# Nanobody design against YxjI from Ligilactobacillus

Target sequence: MRQLYARRRQFSLQGTTVVKDSNNNVIYTLMGAWGSRQGVLSLYHIDGRLAAEIKQRSLGVFPKFELYQGNRQIGSLRRHYGVGRDMIFVKQLNWLVIGNLMTFNYRVFHGRELIMQIAEVTGTSGTDLEFTITHEEDEPFCLCIAAILDYWAHSGKRQTKSIKSHHWRASFN

Starting nanobody, numbered sequentially along the chain: QVQLQESGGGLVQAGGSLRLSCAASGSITSNNFMTWYRQAPGKQREWVATMTSSGYKYYASSVEGRFTLSRDNAKNTVYLQMNSLKPEDTAVYYCNLDDDDDEYWGQGTQVTVSS

Predicted starting complex, target first:
Amino acid sequence: MRQLYARRRQFSLQGTTVVKDSNNNVIYTLMGAWGSRQGVLSLYHIDGRLAAEIKQRSLGVFPKFELYQGNRQIGSLRRHYGVGRDMIFVKQLNWLVIGNLMTFNYRVFHGRELIMQIAEVTGTSGTDLEFTITHEEDEPFCLCIAAILDYWAHSGKRQTKSIKSHHWRASFN
Amino acid sequence: QVQLQESGGGLVQAGGSLRLSCAASGSITSNNFMTWYRQAPGKQREWVATMTSSGYKYYASSVEGRFTLSRDNAKNTVYLQMNSLKPEDTAVYYCNLDDDDDEYWGQGTQVTVSS
Repeated sequence: MRQLYARRRQFSLQGTTVVKDSNNNVIYTLMGAWGSRQGVLSLYHIDGRLAAEIKQRSLGVFPKFELYQGNRQIGSLRRHYGVGRDMIFVKQLNWLVIGNLMTFNYRVFHGRELIMQIAEVTGTSGTDLEFTITHEEDEPFCLCIAAILDYWAHSGKRQTKSIKSHHWRASFN
Repeated sequence: QVQLQESGGGLVQAGGSLRLSCAASGSITSNNFMTWYRQAPGKQREWVATMTSSGYKYYASSVEGRFTLSRDNAKNTVYLQMNSLKPEDTAVYYCNLDDDDDEYWGQGTQVTVSS
């Protein structure tokens, strides 16, 4: 329904990141830090109301994350090794995320409905992320999912350089 | 603790059908995803199909229209009905259960499709 934008370089890094509409109005701010079992990233409306939170629940290259609205868990995500492309399931919401960590191009579905598309675009000061989101009420969860995907994309680049196929087999067998 | 047991693999002629079963033993939470993956020798593991605990079904484009998921909750079993099989469907098929806190894998069942 509308498009939102964030700076690619800063989106999921520690600190504060802003999310803007196509008219350059700030709509959300994303704050916090991750990398530990106590990591929390919080998304706020511009007026300061908490819109959603992400809590890290495990360690490793592709940690499990949980999505919250207030104190209520509304979803969780885990990435699987060895899939030819990224397939991520958002439990409780029953959303399917399909995409590619290397190009950071993702689509999110609920059944047959497209919920969000993420792509990198050229901005005035470098690379931006473009979020096309069908329903405005889904925006907080969509942005949280995108932040998780971005975190995994940074870890995935490191993992690609040091992929250990023997470890993968042991994990499945 | 949950254990997964795949069954129903075998040798079949192209155009034929097989039904795979993935039976889960143990305590499974109501919020889970059951997924079929496959892996041919020398290739990366490929996603095939996923069923959510809410009953949503998702299929890879290579199998959509030919493969059908179903579930028997009383038996904690997910089925993959494979119709119109092609030689390129030949692989070891793995069942995965992604439960609230844990992920489980079966040991796999071989499907071989001859021309």

All structures and outcomes here are computed predictions, and none has been tested experimentally.

## The CDR loops

The first mutant makes the binder replacements F33M in CDR1 and D98V in CDR3. The starting design has no reliable pose, so neither old residue has known contacts. How would you characterise the impact on the bound state?

Result: It is predicted to be destabilised. The mutant's placement is also uncertain, so contacts cannot explain why.

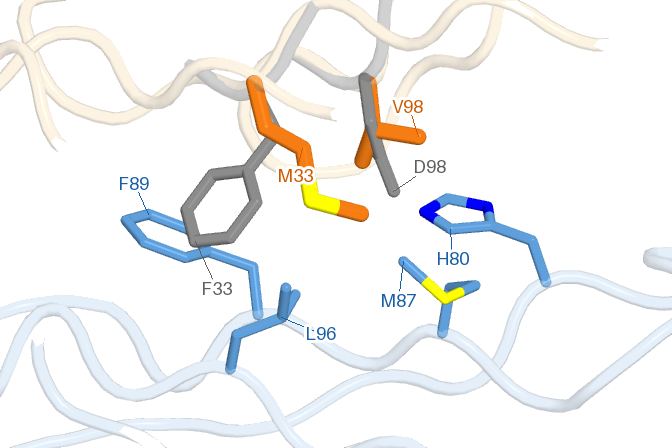
D98V and F33M near target His80, Met87, Phe89 and Leu96, with the old binder laid onto the new pose (old side chains gray, new ones orange, target residues blue). Each close-up shows one of several predicted models, with close polar atoms joined by dashes; the description keeps to bonds found in a majority of the models.

T52I and S54N put a hydrophobic group and an amide in place of two CDR2 hydroxyls with no established partners. Quick check: gain, loss, or wash?

Result: A predicted loss, again without a dependable pose to interpret.

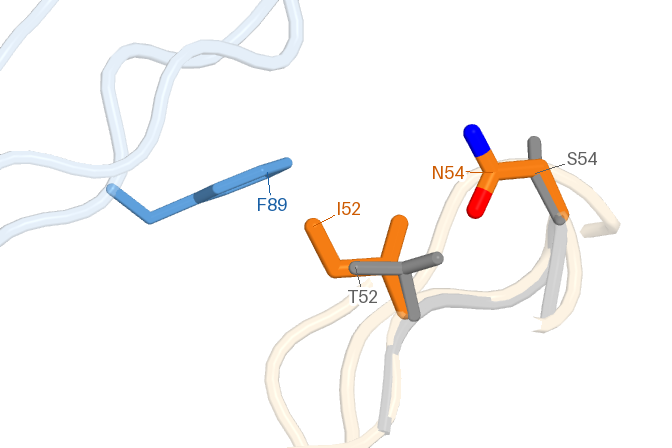
T52I and S54N near target Phe89, with the old binder laid onto the new pose.

S54F and Y58F in CDR2 join N96W in CDR3, all at positions whose contacts are still unknown. Do they compromise recognition of the target?

Result: Yes, predicted recognition suffers. The added aromatic surface yields no convincing placement.

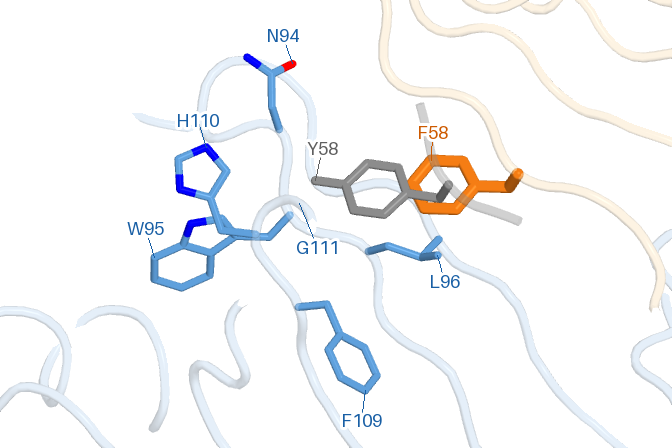
Y58F beside target Asn94 to Leu96 and Phe109 to Gly111.

D98Q and D101Y remove two negative charges from CDR3, neither with a known partner. Might this mutant be expected to bind more poorly?

Result: Yes, poorer binding is expected. The pose remains unresolved, and the starting design is still the best so far.

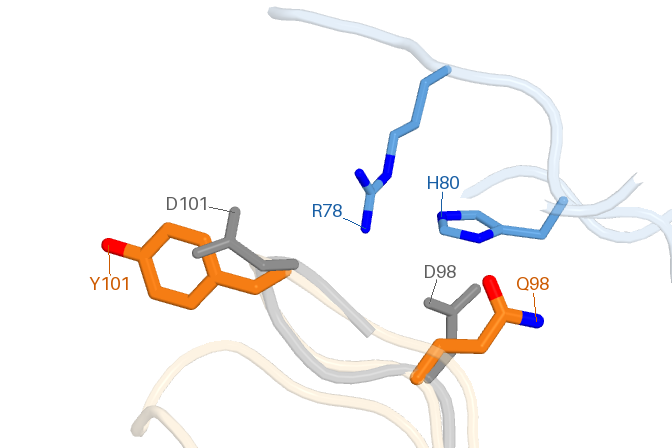
D98Q and D101Y near target Arg78 and His80, with the old binder laid onto the new pose.

N32D adds a negative charge to CDR1 and E103L removes one from CDR3, where contacts are likewise undefined. What happens to the bound state?

Result: It is predicted to be stabilised, and both replacements carry forward. A credible pose emerges, with Leu103 resting against target Arg78 and His80 and Asp32 grazing target Lys91. Leucine's packing may help, but the two effects cannot be separated.

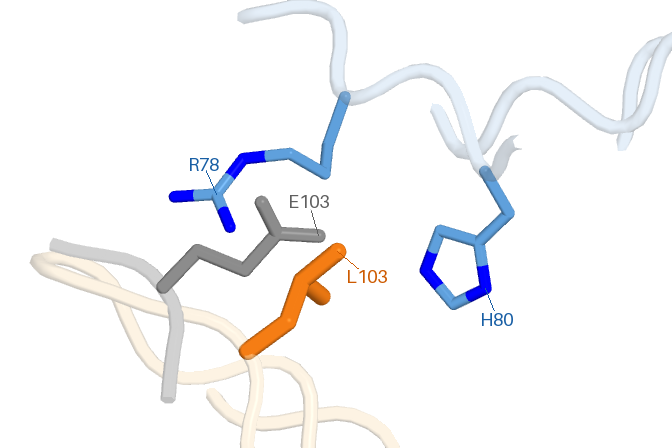
E103L beside target Arg78 and His80.

## Around binder positions 52 to 58

T52F, Y56F and K57L all alter CDR2. Thr52 touches and hydrogen-bonds to target Asn94. Tyr56 lies against target Asn94, His110 and Gly111, hydrogen-bonding to His110, while Lys57 has no consistent contact. Gain, loss, or wash?

Result: A large predicted gain, and all three enter the best design so far. Phe52 meets target Phe89 as well as Asn94, Phe56 keeps the packing without the hydrogen bond, and Leu57 has no lasting partner. Binder Tyr58 gains a hydrogen bond to the backbone of target Phe109. Covering the hydrophobic Phe89 with a ring plausibly helps, though no replacement is tested alone.

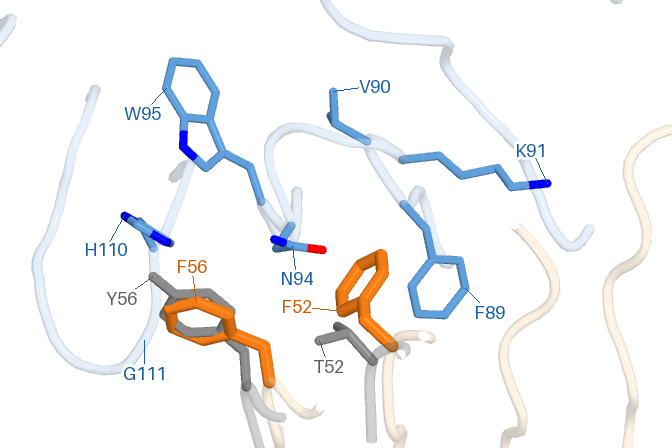
Y56F and T52F near target Phe89, Lys91, Asn94, His110 and Gly111.

F56L and Y58L replace two rings. Phe56 covers target Asn94, His110 and Gly111. Tyr58 packs against target Leu96 and Gly111 and hydrogen-bonds to the backbone of Asn94, Phe109 and Gly111. Is recognition compromised?

Result: Yes, severely in the prediction, and the pose becomes unreliable. Leucine offers neither a flat face nor a hydroxyl, which may explain this.

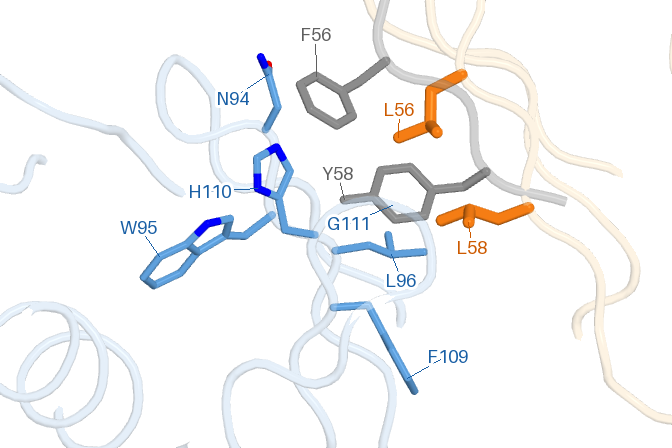
Y58L and F56L beside target Asn94 to Leu96 and Phe109 to Gly111.

Y58I removes the same tyrosine and its backbone bonds, while D99E lengthens a CDR3 residue that only brushes target Arg78 and Lys91. Should we expect poorer binding?

Result: Yes, much poorer binding is expected, with no trustworthy pose. Isoleucine's side chain cannot hydrogen-bond, a likely cost, although D99E may contribute.

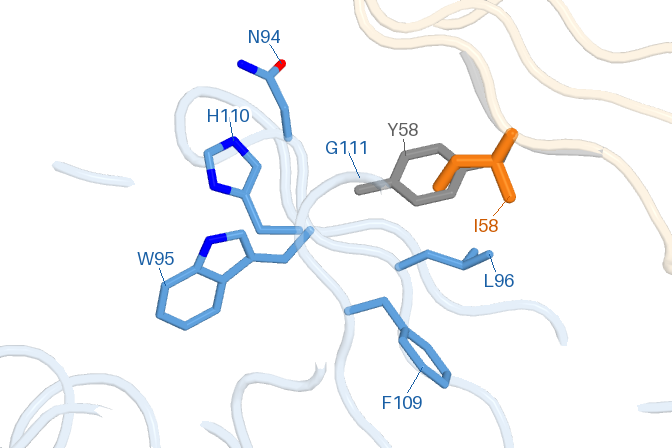
Y58I near target Asn94, Leu96, Phe109 and Gly111, with the mutant laid onto the earlier design's pose.

The next mutant combines S54N, F56Y and D98N. Ser54 hydrogen-bonds to target Asn94, which Phe56 also covers. Asp98 forms a salt bridge with target Arg78 and a hydrogen bond with His80. How is the bound state affected?

Result: It is predicted to be greatly destabilised, and placement becomes uncertain. Neutralising Asp98 beside an arginine is one plausible cause, but either CDR2 replacement could share the blame.

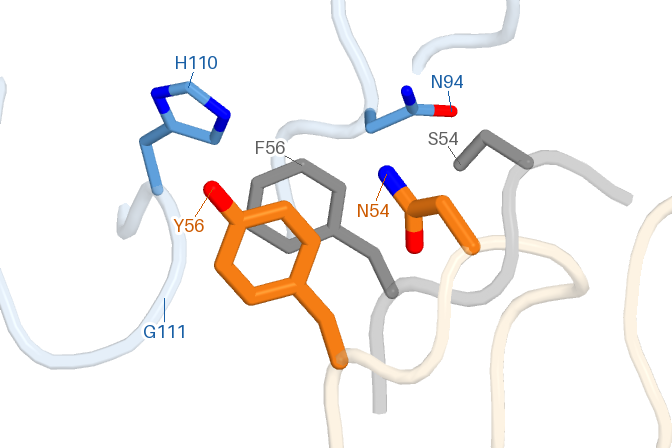
F56Y and S54N beside target Asn94, His110 and Gly111.

Y58N puts a short polar residue where tyrosine reaches the target backbone. D100E lengthens a residue that forms a salt bridge with target Lys91 and backbone hydrogen bonds with Lys64 and Arg78. Gain, loss, or wash?

Result: A large predicted loss. Asn58 keeps contact with target Leu96 and the bond to Gly111, but misses Asn94 and Phe109. Glu100 only skims its former partners. Both sites seem to depend on reach as well as polarity.

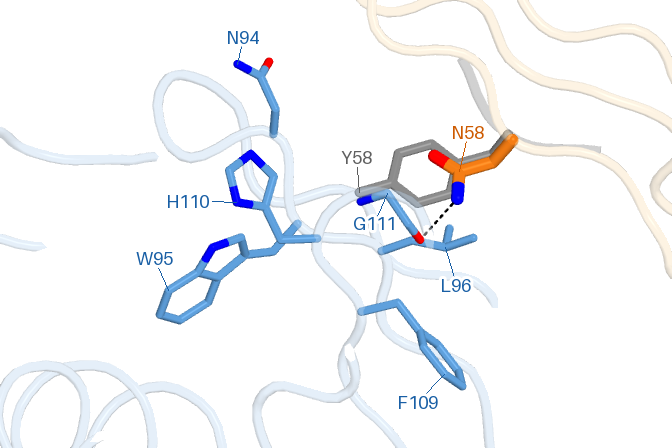
Y58N beside target Asn94 to Leu96 and Phe109 to Gly111.

N31I changes a CDR1 residue with a backbone hydrogen bond to target Lys91, and F56N removes the ring lying on target Asn94, His110 and Gly111. Do they compromise recognition?

Result: Yes, predicted recognition falls sharply, leaving no clear pose. Asparagine may cover too little of that patch, though N31I confounds the comparison.

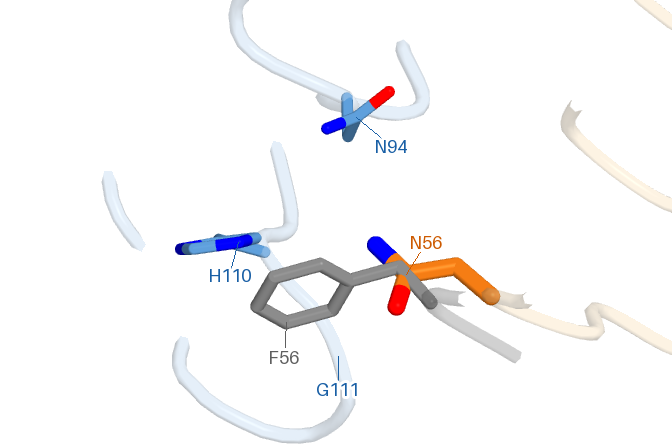
F56N beside target Asn94, His110 and Gly111.

F56Y restores a hydroxyl to that ring, and N96H enlarges a residue in light contact with target His80. Might binding be poorer?

Result: Yes, it is expected to be far poorer. Yet Tyr56 keeps its packing and regains the bond to target His110, and His96 settles against His80. Binder Asp98 loses packing on target Arg78 but gains a backbone bond to Lys91. These contacts do not readily explain so large a drop.

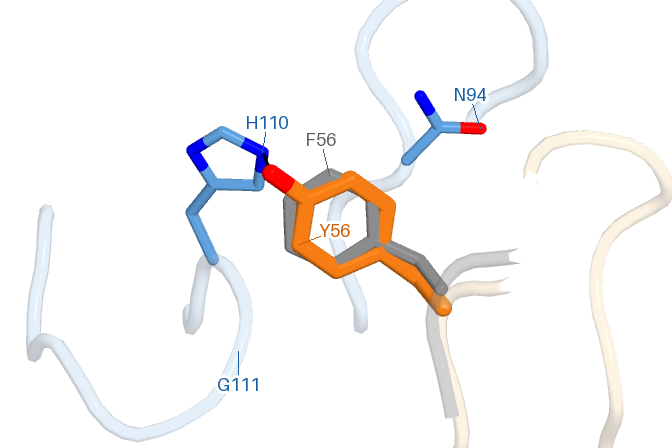
F56Y beside target Asn94, His110 and Gly111.

## Around target His80, Phe89 and Lys91

F33Y adds a hydroxyl to a ring touching target His80, Phe89 and Lys91. L103R puts a positive charge where leucine now rests on His80. What is the impact on the bound state?

Result: It is predicted to be strongly destabilised. Tyr33 keeps its contacts and adds a hydrogen bond to His80, but Arg103 lies close to target Arg78, on which binder Asp98 no longer packs. Repulsion between the arginines probably contributes.

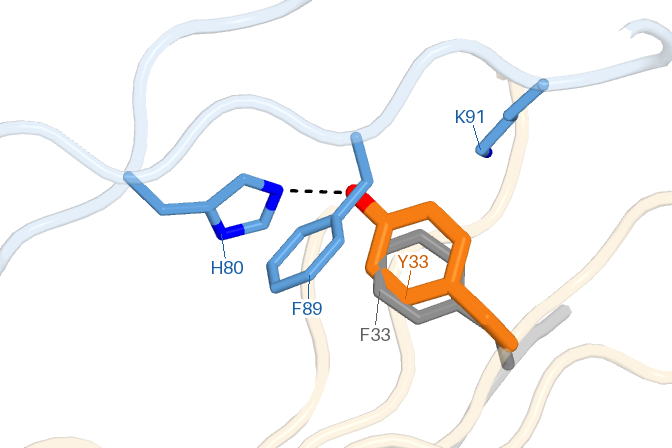
F33Y beside target His80, Phe89 and Lys91.

F33M and L103N revisit those positions, where both old residues touch target His80, with a flexible hydrophobic chain and a neutral amide. Gain, loss, or wash?

Result: A predicted gain, making this the best design so far. Met33 leaves His80 but holds target Phe89 and Lys91, while Asn103 meets Arg78 and His80. Binder Trp47 gains contact with Phe89 and binder Phe52 with Lys91, although Asp100 loses its salt bridge. Methionine may give its neighbours room, and asparagine may suit the polar patch. F33M also appeared in the first mutant's predicted loss, so its partner replacement or the surrounding design evidently matters.

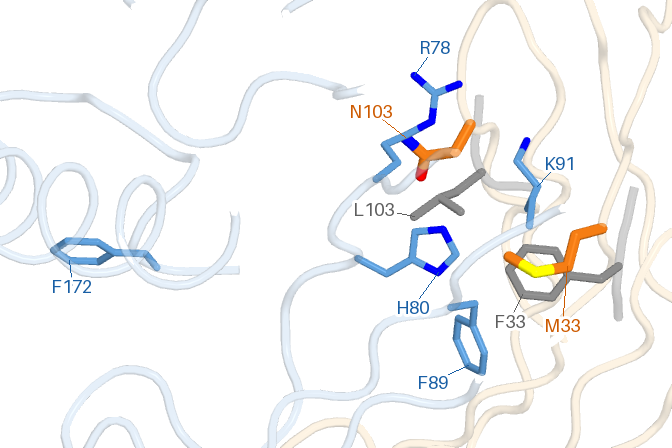
F33M and L103N near target Arg78, His80, Phe89, Lys91 and Phe172.

F52L shrinks the residue spanning target Phe89, Lys91 and Asn94, and D102E extends one at the fringe of target Arg78. Is recognition compromised?

Result: Yes, the predicted damage is large. Leu52 loses Phe89 and merely grazes target Val90, Lys91 and Asn94, while Glu102 stays peripheral. Binder Tyr37 also loses its hydrogen bond to target His80. The missing ring is the likelier cause.

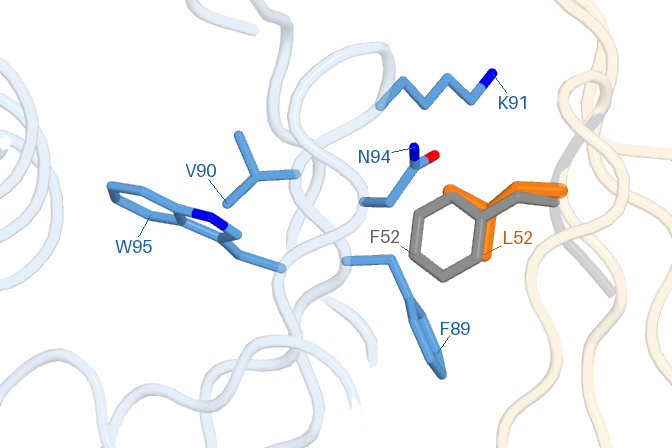
F52L beside target Phe89, Val90, Lys91, Asn94 and Trp95.

N31E adds a charge at the backbone contact with target Lys91, and F52T returns threonine to the site spanning Phe89, Lys91 and Asn94. Would you expect poorer binding?

Result: Yes, far poorer binding is predicted, and no dependable pose remains. This fits a need for bulk at position 52, though N31E may also matter.

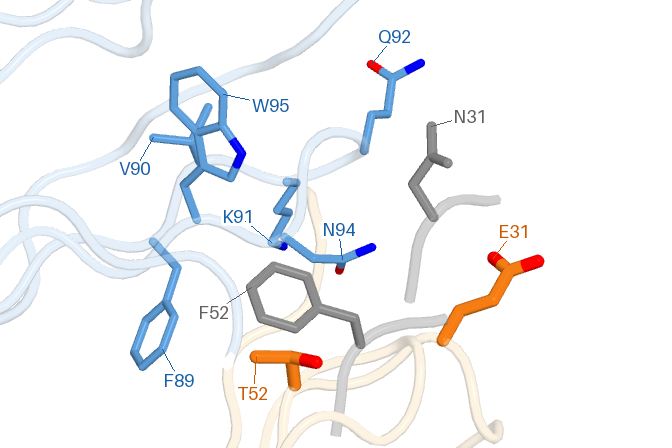
F52T and N31E near target Phe89, Lys91, Gln92 and Asn94.

## The whole interface

The best design overall carries N32D, F33M, T52F, Y56F, K57L and E103N. It is predicted to bind far better than the start, with a confidently modelled interface.

Final sequence: QVQLQESGGGLVQAGGSLRLSCAASGSITSNDMMTWYRQAPGKQREWVATMFSSGFLYYASSVEGRFTLSRDNAKNTVYLQMNSLKPEDTAVYYCNLDDDDDNYWGQGTQVTVSS

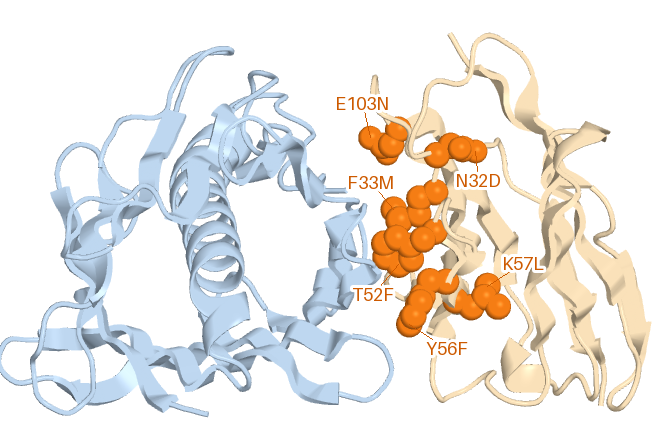
The final complex, with the target pale blue, the binder pale orange and side chains that differ from the start as orange spheres.

The predictions favor hydrophobic cover for target Phe89, supplied by binder Phe52, Met33 and framework Trp47. Around target Asn94, His110 and Gly111, they favor phenylalanine at binder position 56, a small hydrogen-bonding serine at 54, and tyrosine at 58 to reach the target backbone.

Near target Arg78, His80 and Lys91, they favor acidic and neutral polar groups. Binder Asp98 forms salt bridges with Arg78 and Lys91, Tyr37 and Asn96 hydrogen-bond to His80, and Asn103 lies alongside. Binder positions 31, 99 and 100 add backbone hydrogen bonds.

Although every replacement is tested in combination, the predictions argue against removing the rings at 52, 56 and 58, neutralising Asp98, lengthening Asp99 or Asp100, or placing a positive charge at 103. An extra hydrogen bond is no guarantee of better predicted binding.